User: How can an antibody grip a surface that mixes acidic and oily side chains, when burying a charge means stripping away its water? The target is a ribonuclease H1 N-terminal domain-containing protein from Boletus edulis BED1.

Target sequence: MPVVTAPPVPTLLDSPVTTVKVNGQTIYRKTYKGTDFDVPKEDSEGPFYVITKGYRIGIIDNWGVASDAVTGVSGAVFCKVDTMEAALAKMLRAIDSKAAKVLEKK

Starting Fv: VH: QVQLQQPGADLVRPGVSVKLSCKASGYNFTYYKINWVKQRPGQGLEWIGMISPDNGKTRLSQKFKDKATLTVDKSSSTAYMQLSSPTSEDSAVYYCARKRLFIPQLVYWGQGTLVTVSA VL: DIVLTQSPASLTVSLGQRATISCRASKSLRSNSNINLEWYQQKPGQPPKLLIYRASNLLSGIPARFSGSGSRTDFTLTINPVEADDVATYYCQQYLKKLITFGGGTKLEIK

Computed backbone of the complex, before any changes:
């Protein structure tokens, strides 16, 4: 699909969001090139933690939840960004470069 | 395909509350807020407020806090706006609209319901 | 509350010429690196249609003759060249602190 005047991120913003319940908690997910990743609620104002390697991958807007995805994990990769657009760009770039990976607990 | 379906018209007597509907399809209803917008004939757009279908929480503009009540029915993917104590000032087209993900752009609009409050 | 003041209220231009529509905000619309100002087109009997988001970004599928500019409080929608299909009312919109406000609208007509 050609990019007209806007970055690819706006096109991904229109793609489906699915809802998953895990241990009574609602988790929202999107899929890009076959890879599922977490997204925060629709009106999140951050902070945004982008986890590209961890027990969960995606964009999480709560440090307590984000830390659970990376704590006790060798090789975890994550960062904090200021905007959802930047978070999506980082997540999509990690998926494109095949650097995104769900890590297993030992 | 995202769609917001609204009835075309509603004739209302003064003082008798009316409940407008907006049936959503083609997307995850509980994830996206539904916004309501008023437009009187020949006038501009006025934002009424929005509702989160997931938890029922609302945010209303100050002008409409005592006029409009927003609700949802998750099982039917339908959002509602109730107008209390209608007067001729409430005669208008009422739109429901949905934002794009994470950006407050109203991209998906219903066709609007024309409410006429009879004299 | 943030007030958006559009000018002019009505604008008549010839086909092929430039139309310029102004929107002024009562407070800065800049929040960190974001400018939350949108432009909508509304034709009679239709709901509004998004043209421009974040002041200057053209939505996919909107003709390149539409453009937006501005910063903080002063914003402009430009249509160049104006075509017959552009007869409509144009609204600016802001979103700051989870509140939405629309401008009063600018009606574009062609001579």

Model: It needs polar partners for the charges and a close fit elsewhere. All structures and effects here are inferred from computed predictions, not measured. Numbering is sequential along each chain, and binder residues are marked VH or VL.

User: VL N32 has no stable target contact. Is the predicted effect of N32K on affinity positive, negative, or null?

Model: About null, so the starting design remains the incumbent. The pose shifts, but the lysine finds no partner either.

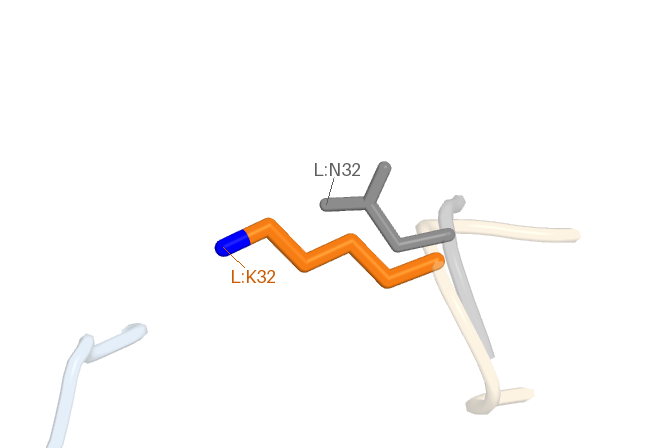
VL N32K, with the old binder overlaid on the new pose and no target residue near enough to draw; close-ups show old side chains gray, new ones orange and target residues blue. Dashes in these pictures mark polar contacts in a single prediction; the description keeps to bonds found in a majority of the models.

User: VH Y32 packs against target E42, and VH L101 against target K30 and E42. Do Y32H and L101A together reduce predicted affinity?

Model: No, they raise it, and this mutant becomes the incumbent. The histidine only grazes E42, the alanine still meets it, and VH R100 gains contact with target L13 and a salt bridge to D14. Less bulk may let the loop settle, though neither mutation can be credited alone.

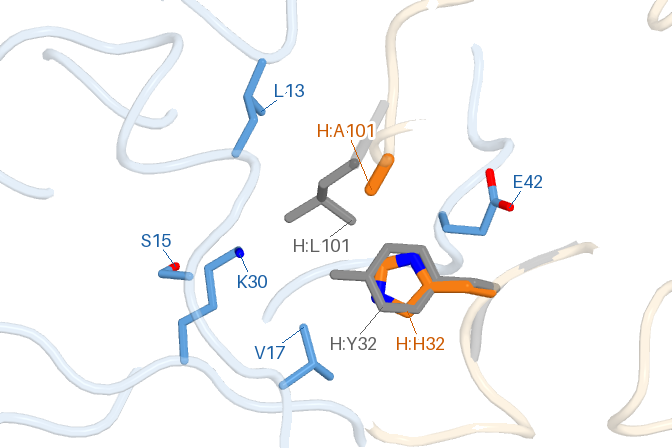
VH Y32H and L101A near target L13, V17, K30 and E42.

User: VH N28 hydrogen-bonds to target V17 and T19. VH Y31 lies against target V17, Y28, K41 and E42, bonding to the P40 and E42 backbone. Does N28H with Y31V favour binding or disfavour it?

Model: It strongly disfavours it in the model. The histidine has no lasting contact, and the valine reaches only E42. Losing so many hydrogen bonds probably loosens this edge.

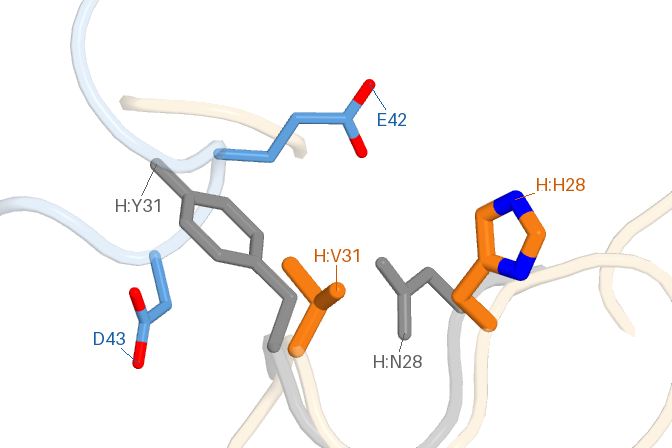
VH N28H and Y31V near target E42 and D43, with the old binder overlaid on the new pose.

User: VH K33 bonds to target E42 through its backbone and salt-bridges D43, while VH A101 touches E42. Would a K33Y, A101Y mutant outcompete the incumbent?

Model: No, it is predicted to lose. VH Y33 hydrogen-bonds to D43, and VH Y101 reaches target V17, K30 and M84. But the D43 salt bridge goes, as does the one from VH K99 to E42, perhaps leaving those acids poorly compensated.

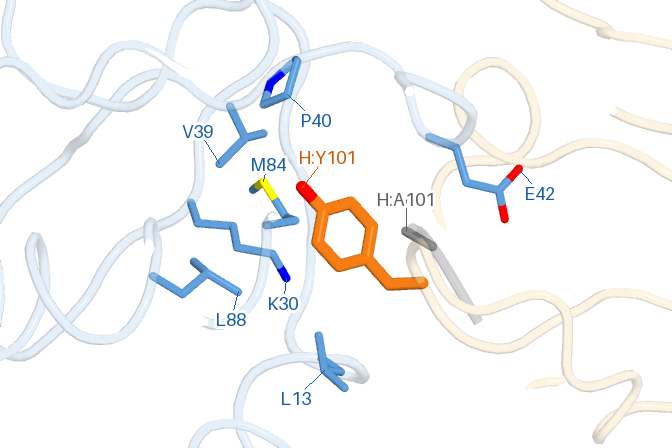
VH A101Y near target K30, E42 and M84.

User: VH R100 bonds to the target's P10 backbone, packs against L13 and D14, and salt-bridges D14. Is R100Y positive, negative, or null for affinity?

Model: Positive, by prediction, making it the incumbent. The tyrosine rests on P10 and D14, and the VH A101 backbone gains a hydrogen bond to D14. Aromatic rings pair well with proline, which may outweigh the lost charge.

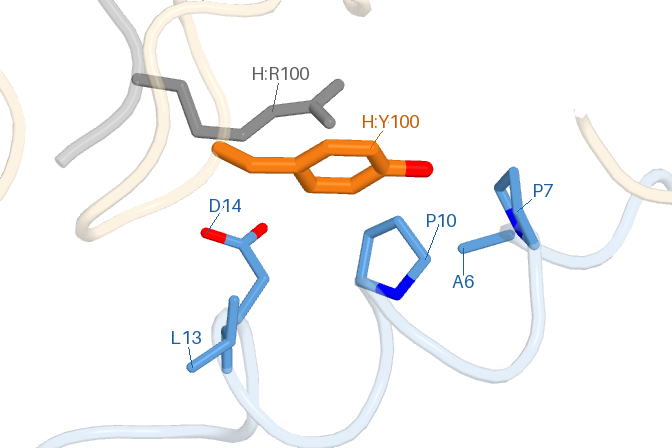
VH R100Y near target P10, L13 and D14.

User: VH N28 has its bonds to target V17 and T19, and VH T30 brushes T19. Do N28L and T30I reduce affinity?

Model: No, predicted affinity is about the same, and the incumbent stays. The leucine lies against target V17, T18 and Y28, which the isoleucine skims along with T19 only at Y28. Hydrophobic contact may repay the lost hydrogen bonds.

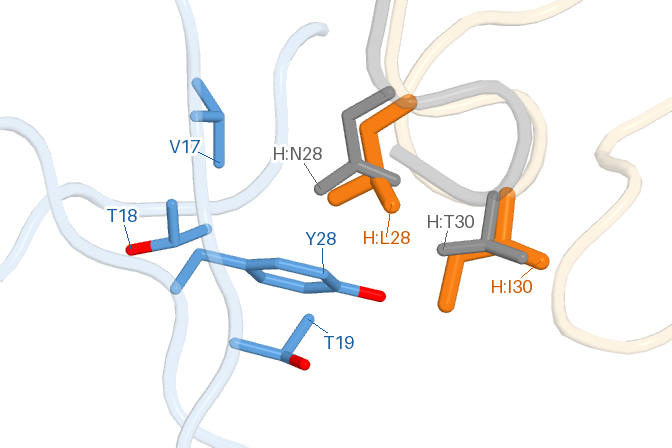
VH N28L and T30I near target V17, T18, T19 and Y28.

User: VH F102 contacts target L13, P40, K41, E42, S44 and M84, with a backbone bond to E42. VH I103 sits on target P10 and L13. Does F102Q with I103W favour binding?

Model: The prediction disfavours it. The glutamine keeps only E42 and M84, while the tryptophan meets target V9, P10 and E85. A flexible amide probably cannot replace the ring's broad contact, though the tryptophan may share the blame.

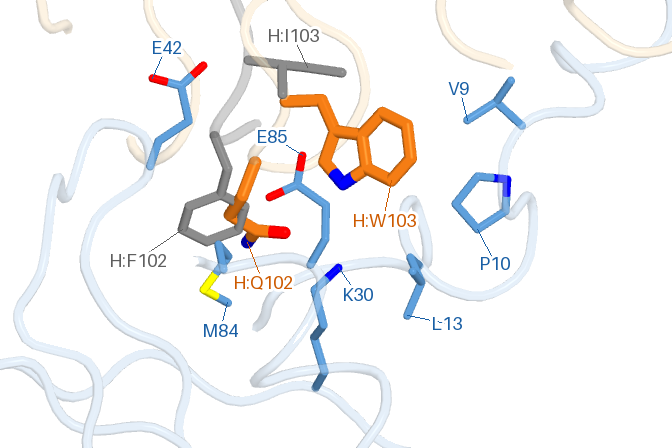
VH F102Q and I103W near target P10, L13, E42, M84 and E85.

User: VL R30 makes no persistent target contact. Would R30L outcompete the incumbent?

Model: Plausibly not; they look evenly matched in the model, so the incumbent holds. The leucine also stays off the target.

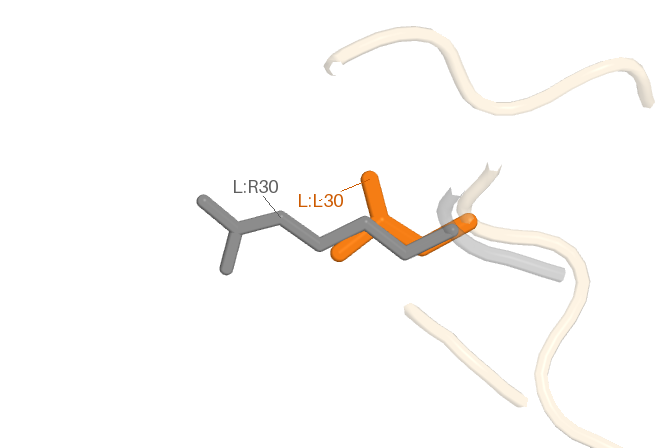
VL R30L, with no target residue near enough to draw.

User: VH F102 has that broad contact, while VH Y108 grazes target A6 and D14. What effect do F102I and Y108D have on affinity?

Model: A large negative one is predicted. The pose shifts, the isoleucine meets target K30 and L88 instead, and the aspartate has no partner. VH N28 loses both hydrogen bonds. Either mutation could be responsible.

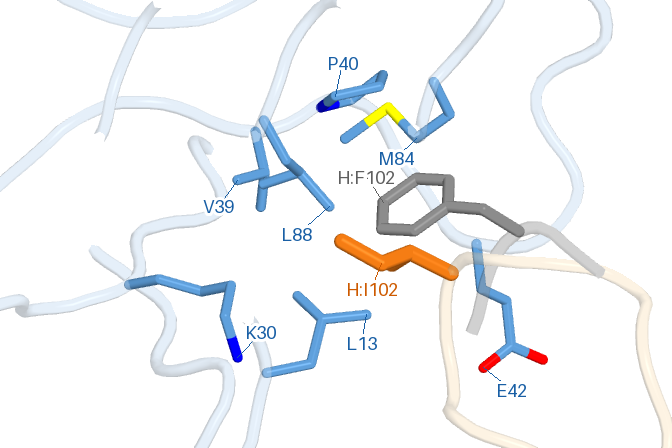
VH F102I near target K30, M84 and L88.

User: VH R98 salt-bridges target D14, which VH Y108 lightly touches. Do R98N and Y108K reduce affinity?

Model: Yes, sharply, the model predicts. Neither new residue holds the target, the pose moves, and VH A101 loses its bond to D14. The arginine may anchor this region, but the tyrosine's loss could matter as much.

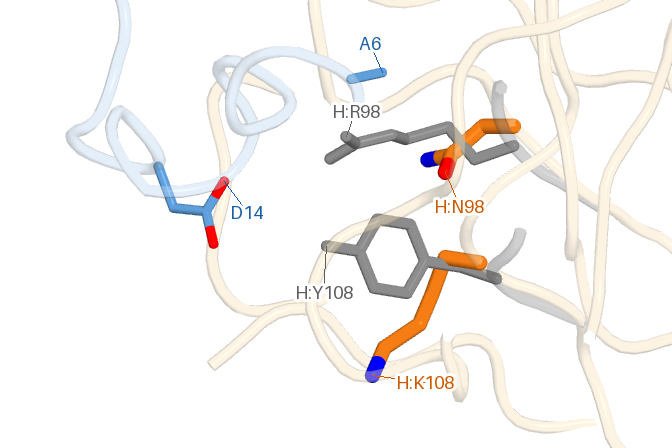
VH R98N and Y108K near target A6 and D14.

User: VH Y100 rests on target P10 and D14, and VH I103 on P10 and L13. Does Y100W with I103L favour binding or disfavour it?

Model: It favours predicted binding, and this mutant becomes the incumbent. Both residues keep the same partners, so contacts alone don't explain the gain. A wider ring or differently branched side chain may fit more snugly.

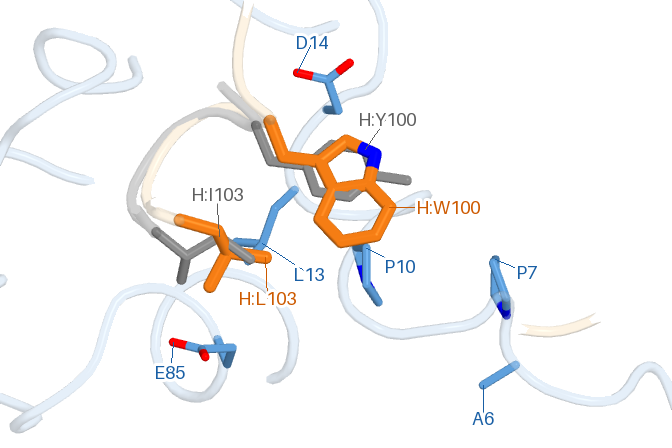
VH Y100W and I103L near target P10, L13 and D14.

User: VH Y31 spans target V17, Y28 and P40 to E42, and VL Y53 brushes target P10. Would VH Y31I with VL Y53M outcompete the incumbent?

Model: No, it is expected to lose badly. The isoleucine keeps only V17 and Y28, and the methionine touches target P7. As with valine earlier, the hydrogen bonds to the target backbone vanish, suggesting that tyrosine's reach and polarity matter, although both mutants carry a second mutation.

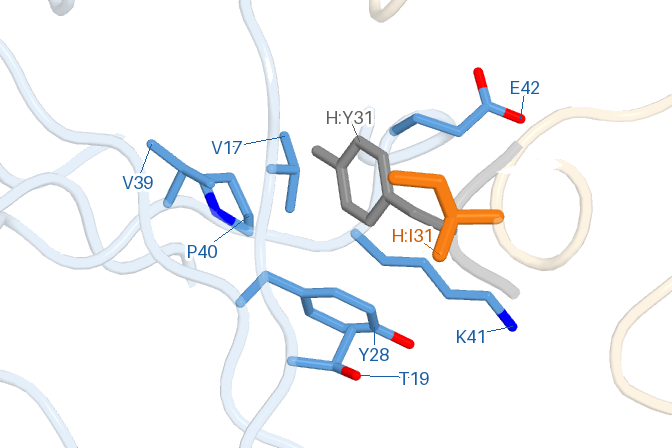
VH Y31I near target V17, Y28, P40, K41 and E42.

User: VH A101 touches target E42 and bonds to D14 through its backbone. VL R54 salt-bridges target E85. Is VH A101Q with VL R54Y positive, negative, or null?

Model: Negative, as modelled. The glutamine hydrogen-bonds to target S15 and K30, and the tyrosine to E85, but VH F102 leaves target P40 and K41. Added bulk may displace the loop, or the salt bridge may be missed.

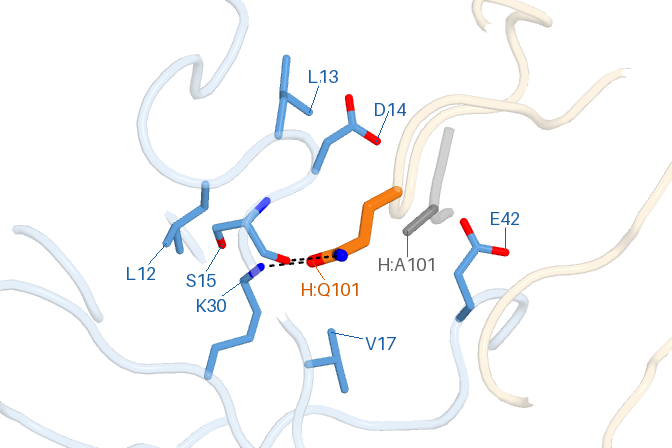
VH A101Q near target D14, S15, K30 and E42.

User: VH F102 covers target L13, P40 to E42 and M84, and VH L103 covers P10 and L13. Do F102I and L103E reduce affinity?

Model: Yes, the predicted drop is large. In a shifted pose, the isoleucine retains just E42 and M84, and the glutamate bonds to the target's E85 backbone. Both give up L13, so lost hydrophobic packing is a likely cause.

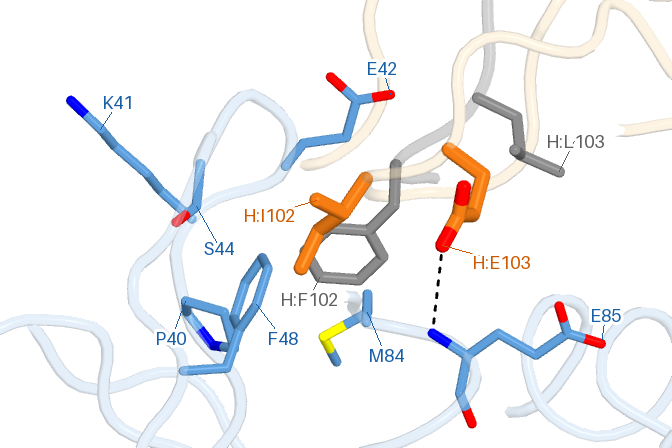
VH F102I and L103E near target P40, E42, M84 and E85.

User: VH Y108 makes only glancing contact with target D14. Does Y108D alone favour binding or disfavour it?

Model: It heavily disfavours predicted binding. The aspartate has no stable contact, and VH K33 loses its backbone bond to target E42. So light an original contact hardly explains this. Since lysine also appeared in a much poorer mutant, the ring may support the loop. This mutation could also account for the earlier F102I, Y108D result.

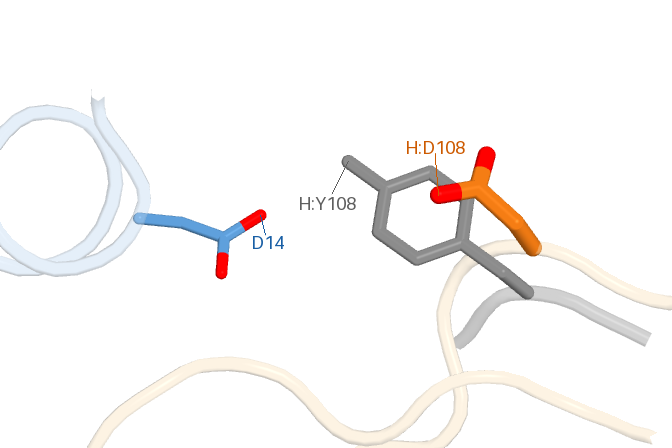
VH Y108D near target D14.

User: Which design comes out best?

Model: The one carrying VH Y32H, R100W, L101A and I103L, predicted to bind far better than the start, with a confidently modelled interface.

Its sequence: VH: QVQLQQPGADLVRPGVSVKLSCKASGYNFTYHKINWVKQRPGQGLEWIGMISPDNGKTRLSQKFKDKATLTVDKSSSTAYMQLSSPTSEDSAVYYCARKWAFLPQLVYWGQGTLVTVSA VL: DIVLTQSPASLTVSLGQRATISCRASKSLRSNSNINLEWYQQKPGQPPKLLIYRASNLLSGIPARFSGSGSRTDFTLTINPVEADDVATYYCQQYLKKLITFGGGTKLEIK

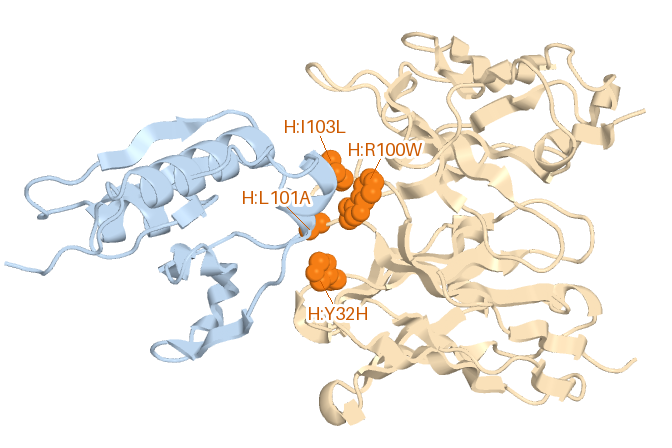
The whole final complex, with the target pale blue, the binder pale orange and side chains that differ from the start as orange spheres.

User: What does this target want from a binder?

Model: The predictions favour hydrophobic packing bordered by charge pairs. They favour an aromatic at VH 100 and leucine at VH 103 over target P10, a small residue at VH 101, and phenylalanine at VH 102 spanning target L13, P40 to E42 and M84. VH Y31 adds packing and hydrogen bonds to the target backbone. VH R98, K99 and K33 pair with target D14, E42 and D43 respectively, while VL K98 joins D43 and VL R54 meets E85.

VH 28 and 30 and VL 30 and 32 tolerate some change. The predictions argue against a charge at VH 108, smaller side chains at VH 31 or 102, bulk at VH 101, an acid at VH 103, and losing those charge pairs, although most of that evidence comes from paired mutations.